# Designing a nanobody against a bacterial thiamine-binding protein domain

A histidine sits between a glycine and a proline in a surface loop of the target, a bacterial thiamine-binding protein domain-containing protein. Nearby lie a methionine and several glutamates. All structures and binding outcomes here are computational predictions, not assay results.

Target sequence: MSVLMEFAVFPTDKGESVSAYVARVLRVVRQSGHPHQLTAMGTIVETETMAEATELLNRAYAVLAEDCNRVYATAKFDVRAGPMGRLEAKVKSVEEKVRGA

Starting nanobody: DVQLVESGGGLVQPGGSLRLSCAASGFTFSSNKMSWFRQAPGKEREFIGAIYRSGGYTYYADSEKGRFTISRDNSKNTLYLQMNSLRPEDTAVYYCAALIVLPTRPYIVLIYWGQGTLVTVSS

The two are predicted to dock like this:
């Protein structure tokens, strides 16, 4: 099983210290040990199961819930039977097609 | 009881190699992702890499490309970390970790940690 989750979680009630809150979310992702890629709009993570993806999403929210009164969150999922490795392979496949290989 | 016990740490000279082992018990080893982390003094715990049950996929942190190899022997319930070309910056306590779905509630995911094994890279 391979689950690709693209998500973003950030506070909407903070003015000047948003970067510190975003850094908490990014630390959760980096310390999760799941393959991931940061994007301009959020983060893509690959997990083996839907349960792992939703647990990570919940932890990302939880680090903001301590002191944020309003949080914006999105998540979308592409769930597929088969082995892990889709995130890394998908990036390589697109790069090869752009080069005309 | 889930138990993870690391071994194989010690003192090694720069440029040397070391193989760490993690003996696992108390869960179905072959059905779970296994990971290596390390923590240098005064630093946050750092992900090294993981090995997945699905198709034998391995994933490494960008900073560890090419020097470290993760493997597993499911018949021995043992995870391995082969470390080559060691540098003083690799000095840390090395931990194995298991990400386990509870048998009766597959929507609950738990992370278990070993006690760690110290690796010192120094002349």
């Amino acid at each position: 099983m391979s689950v690709l989750m693209e998500f973003a979680v950030f506070p909407t009630d903070k003015g000047e210290s948003v970067s510190a809150y975003v850094a908490r979310v990014l630390r959760v992702v980096r310390q999760s040990g799941h393959p991931h890629q940061l994007t301009a709009m959020g983060t893509i993570v690959e997990t083996e199961t839907m349960a792992e993806a939703t647990e990570l999403l919940n932890r990302a929210y939880a680090v903001l819930a301590e002191d944020c009164n309003r949080v914006y969150a999105t998540a979308k999922f592409d769930v597929r039977a088969g082995p892990m490795g889709r995130l890394e392979a998908k990036v390589k496949s697109v790069e090869e097609k752009v080069r005309g290989a | 009881d889930v138990q993870l016990v690391e071994s194989g740490g010690g003192l090694v000279q720069p440029g040397g190699s070391l193989r760490l082992s993690c003996a696992a018990s108390g869960f179905t080893f072959s059905s779970n992702k296994m990971s290596w982390f390390r923590q240098a003094p005064g630093k946050e715990r750092e992900f090294i890499g993981a090995i997945y049950r699905s198709g034998g996929y391995t994933y490494y942190a960008d900073s560890e490309k090419g020097r470290f190899t993760i493997s597993r022997d499911n018949s021995k319930n043992t995870l391995y970390l082969q470390m080559n070309s060691l540098r003083p910056e690799d000095t840390a306590v090395y931990y194995c970790a298991a990400l386990i779905v509870l048998p009766t509630r597959p929507y609950i995911v738990l992370i278990y940690w070993g006690q760690g094994t110290l690796v010192t890279v120094s002349s």

Numbering is sequential along each chain rather than by antibody convention. Initially, the binder's Lys33 (CDR1) hydrogen-bonds to target His34. In CDR2, Tyr52 meets target Glu48 and Met84, Tyr57 meets Met84 and Gly85, and Tyr59 covers His34 and Pro35. In CDR3, Leu99 and Val109 rest against the target helix bearing Glu52. Framework Glu44 hydrogen-bonds to target Gln31, and Phe47 touches target Gly33.

Each variant mutates the reference, the best binder design so far, and replaces it only if predicted to bind better.

## Variant 1

Problem: What do Tyr52→Asn and Leu99→Lys do together?

Solution: They are predicted to impair binding. Tyr52 lay against target Glu48 and Met84, and Leu99 against Glu52. Lysine might seem suited to that glutamate, but the variant cannot be placed reliably, leaving the cause uncertain.

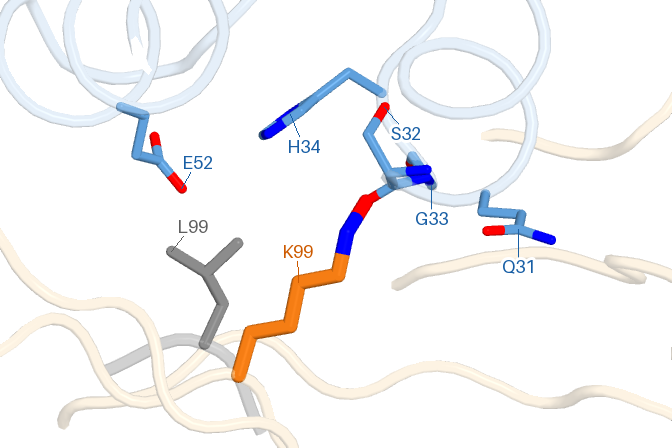
Leu99→Lys near target His34 and Glu52, with the old side chain gray, the new one orange and target residues blue. Only one of the repeated predictions is pictured each time, with dashes for its possible hydrogen bonds; a bond that most other predictions lack is treated as absent in the text.

## Variant 2

Problem: How do Ser54→Ile in CDR2 and Pro106→Gly in CDR3 fare?

Solution: Predicted binding is improved, and both enter the reference. Pro106 only grazed target Ala51, while Ser54 and both replacements lack persistent contacts. The contacts do not explain the gain.

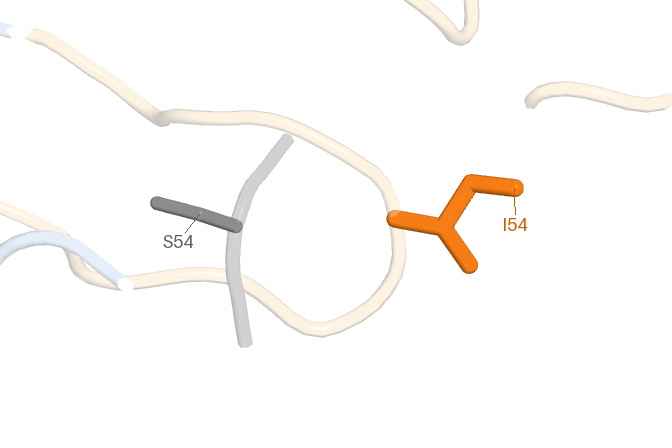
Ser54→Ile, with the old binder overlaid on the new pose and no target residue close enough to draw.

## Variant 3

Problem: What follows from Tyr52→Arg and Ile54→Ser, both in CDR2?

Solution: The variant is predicted to bind far worse, and its placement is unresolved. Ile54 had no lasting partner, so suspicion falls on losing the aromatic ring against target Glu48 and Met84, although neither mutation is isolated.

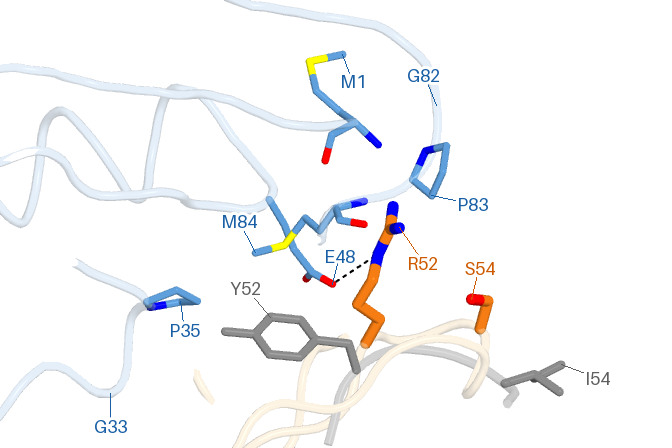
Tyr52→Arg and Ile54→Ser with target Pro35, Glu48 and Met84.

## Variant 4

Problem: What if Tyr52→Arg comes with Lys33→Arg instead?

Solution: This is computed to be strongly unfavorable. In the reference, binder Lys33 forms a salt bridge with target Glu52. Arginine keeps the charge, but two broad guanidinium groups may fit poorly here. No dependable model of the complex emerges to check this.

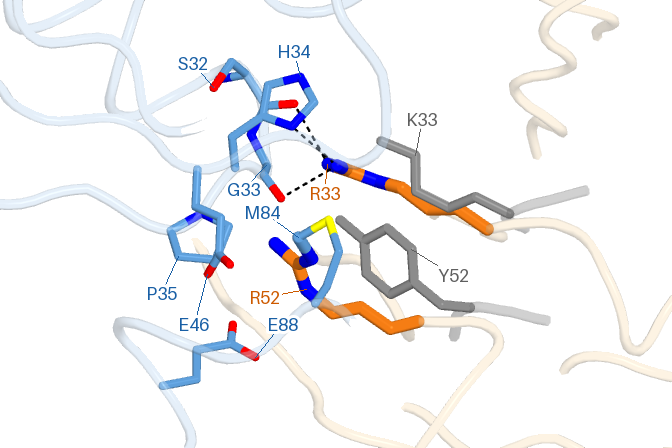
Tyr52→Arg and Lys33→Arg with target His34, Pro35 and Met84.

## Variant 5

Problem: How does the design respond to Tyr57→Arg and Gly106→Pro?

Solution: Predicted binding is sharply reduced, with no settled pose. Tyr57 lay along target Met84, Gly85 and Glu88, hydrogen-bonding to the last. Losing that ring, stiffening CDR3 again, or both could be responsible.

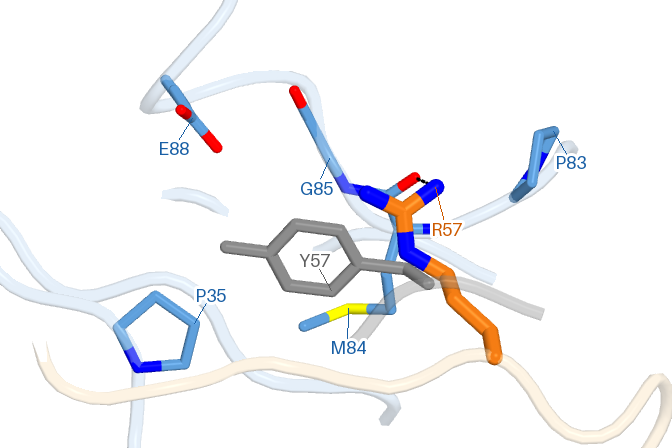
Tyr57→Arg with target Met84, Gly85 and Glu88.

## Variant 6

Problem: What is the effect of Ile54→Ser with Tyr107→Gly in CDR3?

Solution: The pair is computed to be favorable and is carried forward. Position 54 still has no steady partner, and position 107 skims target Ala51 before and after. Adjacent glycines may let CDR3 settle more easily, but the contacts offer no explanation.

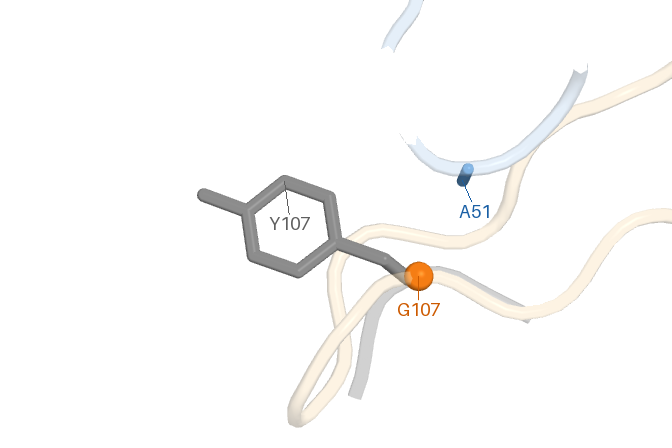
Tyr107→Gly beside target Ala51.

## Variant 7

Problem: What happens with Asn32→Ser in CDR1 and Tyr52→Ser in CDR2?

Solution: The variant is predicted to bind better and becomes the reference. Binder position 32 makes no lasting contact either way, and Ser52 merely brushes target Glu48, giving up Met84. Binder Glu44 loses its hydrogen bond to Gln31, but Lys33 now lies against target His34 and hydrogen-bonds to the backbone of target Ser32 and Gly33. The smaller residue at 52 may let the lysine approach that loop.

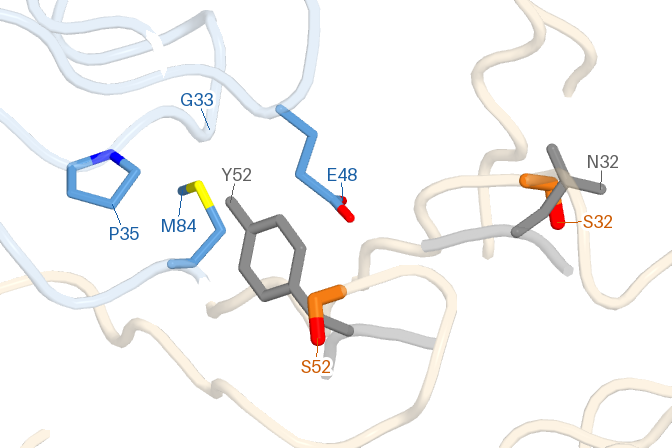
Tyr52→Ser and Asn32→Ser with target Gly33, Pro35, Glu48 and Met84.

## Variant 8

Problem: How do Lys33→Val and Tyr57→Met compare with the reference?

Solution: They are predicted to impair binding severely, and the new contacts are uncertain. Valine cannot supply lysine's side-chain hydrogen bonds to the histidine loop, and methionine lacks the flat ring that covered target Pro35, Met84 and Gly85. Either loss could matter.

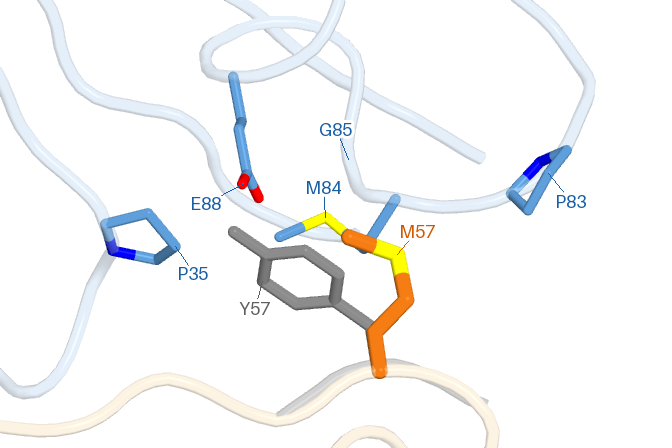
Tyr57→Met, overlaid on the earlier design's pose, with target Pro35, Met84 and Gly85.

## Variant 9

Problem: What results from Arg53→His in CDR2 and Val109→Lys in CDR3?

Solution: Predicted binding is greatly reduced, without a credible pose. Arg53 formed salt bridges with target Glu48 and Glu52, which a mostly neutral histidine is unlikely to keep. Val109 nestled against target Ala51, Glu52 and Glu55, where compact shape may matter more than complementary charge.

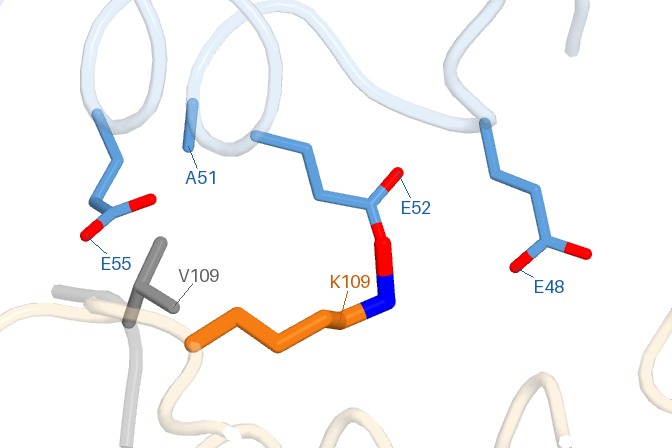
Val109→Lys with target Ala51, Glu52 and Glu55.

## Variant 10

Problem: What does Lys33→Arg do alongside Tyr57→Ser?

Solution: The combination is computed to be highly unfavorable. Binder Arg33 still touches target His34 and bonds to the Gly33 backbone, but the hydrogen bonds to target Ser32 and His34 disappear. Ser57 retains target Met84 while losing Pro35 and Gly85. Both losses probably contribute.

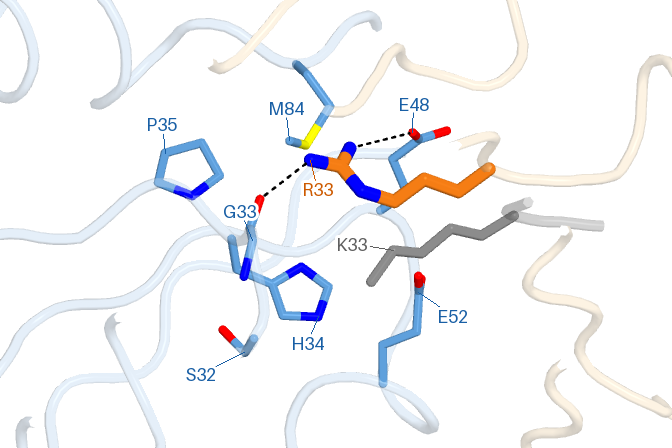
Lys33→Arg with target Ser32, Gly33 and His34.

## Variant 11

Problem: How do Arg53→Pro and Val109→Thr affect the design?

Solution: It is predicted to bind much worse and has no clear placement. Proline lacks both arginine's charge and its backbone NH, which may matter because the Arg53 backbone hydrogen-bonded to target Glu48. Threonine keeps valine's shape but adds polarity against the target helix.

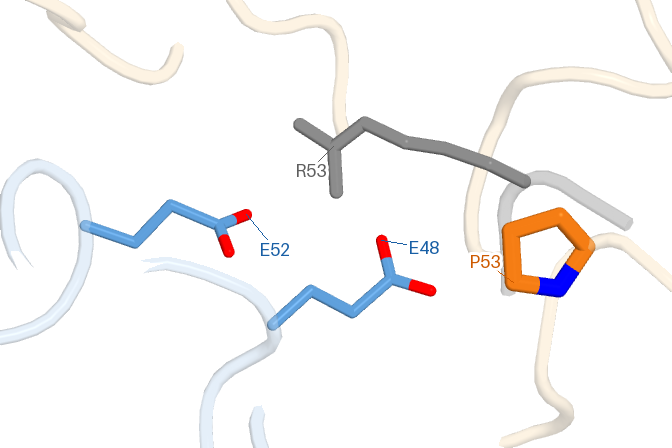
Arg53→Pro with target Glu48 and Glu52.

## Variant 12

Problem: What comes of Ser52→Trp and Val109→Ala?

Solution: Predicted binding is steeply reduced. Tryptophan may crowd the space serine left beside target Glu48, while alanine offers less surface to Ala51, Glu52 and Glu55. Without a trustworthy structure, both ideas remain inferences.

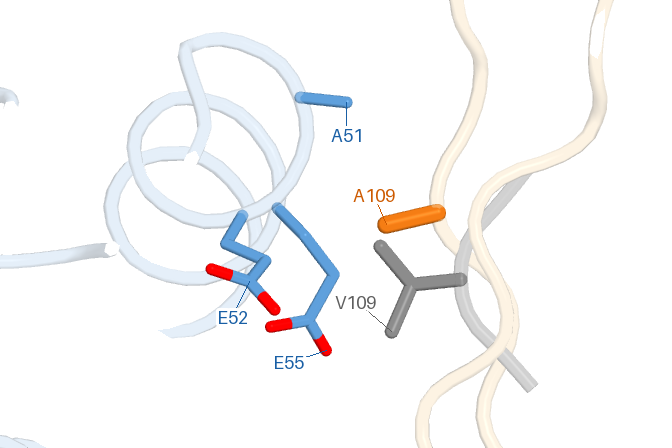
Val109→Ala with target Ala51, Glu52 and Glu55.

## Variant 13

Problem: Within CDR2, what do Arg53→Lys and Tyr59→Ser do?

Solution: They are predicted to impair binding greatly, leaving the pose undetermined. Tyr59 spanned target Gly33, His34 and Pro35 and hydrogen-bonded to His36, a reach serine lacks. Lysine preserves charge but may bridge Glu48 and Glu52 less well than arginine.

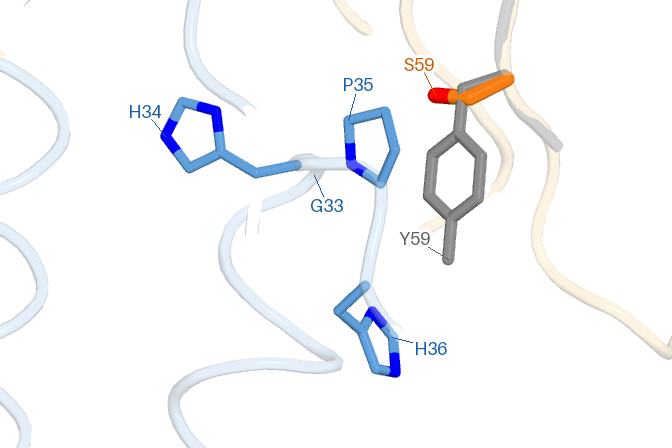
Tyr59→Ser, overlaid on the earlier design's pose, with target Gly33, His34, Pro35 and His36.

## Variant 14

Problem: How does Lys33→Arg fare with Tyr57→Lys?

Solution: The variant is predicted to bind far worse, with no reliable arrangement. Arginine may again disturb hydrogen bonding to the histidine loop, and flexible, charged lysine seems a poor substitute for a ring against target Pro35 and Met84.

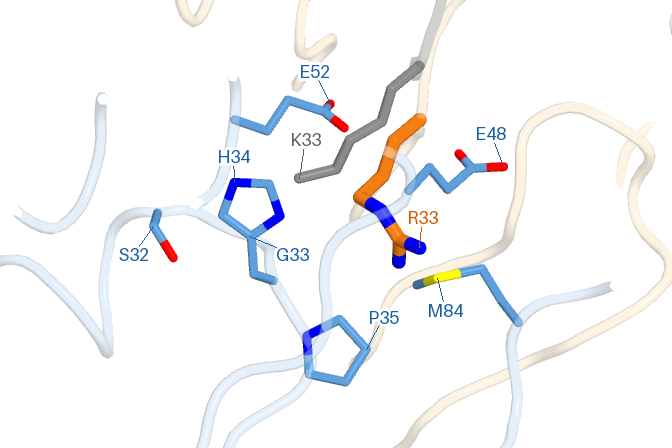
Lys33→Arg with target Ser32, Gly33, His34 and Glu52.

## Variant 15

Problem: What is the outcome of Ser52→Lys with Val101→His in CDR3?

Solution: The pair is computed to be very unfavorable, and its contacts cannot be assigned. Val101 rested against target Glu52, while Ser52 scarcely reached Glu48. Both replacements are larger, so crowding may outweigh any attraction to these glutamates.

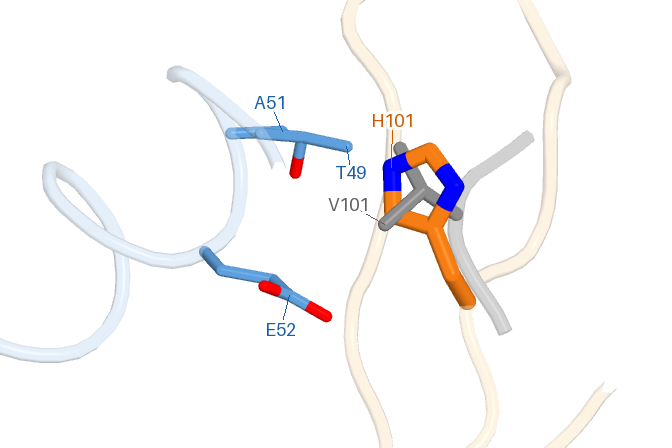
Val101→His with target Thr49, Ala51 and Glu52.

## Variant 16

Problem: What changes with Lys33→Glu and Leu99→Glu?

Solution: Predicted binding is drastically reduced, and no convincing complex emerges. Glutamate cannot donate lysine's hydrogen bonds to the target backbone, and at position 99 it places negative charge where leucine touched target Glu52, probably causing repulsion.

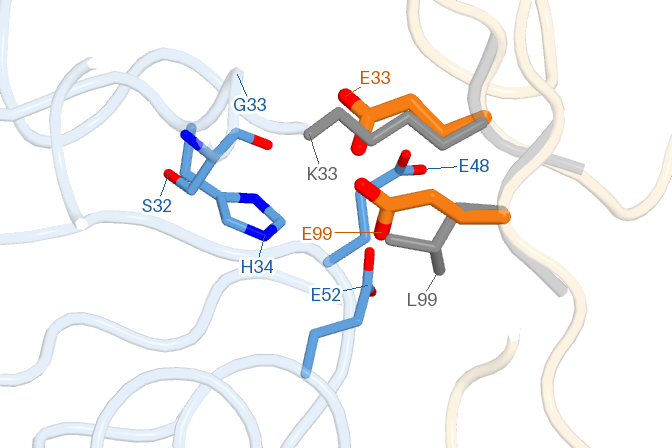
Lys33→Glu and Leu99→Glu, overlaid on the earlier design's pose, with target His34, Glu48 and Glu52.

## What the predictions favor

The best design is variant 7: DVQLVESGGGLVQPGGSLRLSCAASGFTFSSSKMSWFRQAPGKEREFIGAISRSGGYTYYADSEKGRFTISRDNSKNTLYLQMNSLRPEDTAVYYCAALIVLPTRGGIVLIYWGQGTLVTVSS

It carries Asn32→Ser, Tyr52→Ser, Pro106→Gly and Tyr107→Gly. It is predicted to bind far better than the start, with moderate confidence in the modelled interface.

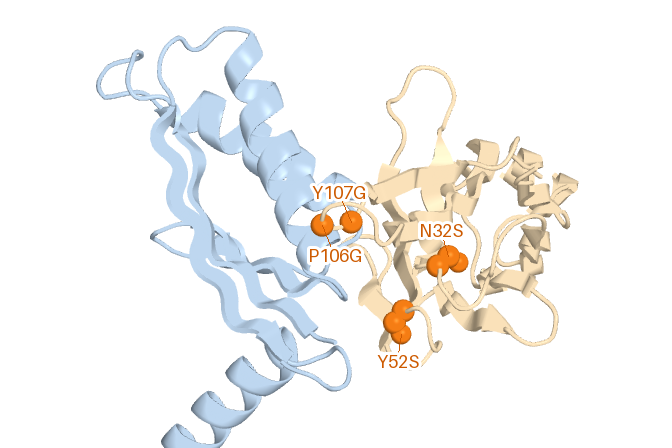
The final complex, with the target pale blue, the binder pale orange and side chains that differ from the start as orange spheres.

The predictions favor a binder with Lys33 hydrogen-bonding to the target's histidine loop and Arg53 bridging target Glu48 and Glu52. Tyrosines at binder positions 57 and 59 cover the target loops around Pro35 and Met84, while aliphatic Leu99, Val101 and Val109 lie against the Glu52 helix. In the framework, which was never mutated, Glu44 pairs with target Arg27 and Phe47 touches target Gly33.

Around these contacts, the predictions favor small residues: serine at binder position 52 and glycines at 106 and 107. They disfavor variants that replace Lys33 or Arg53, even with the same charge, remove the rings at 57 or 59, put bulk back at 52, or make the aliphatic CDR3 contacts polar. Because mutations came in pairs, each single-position preference remains an inference.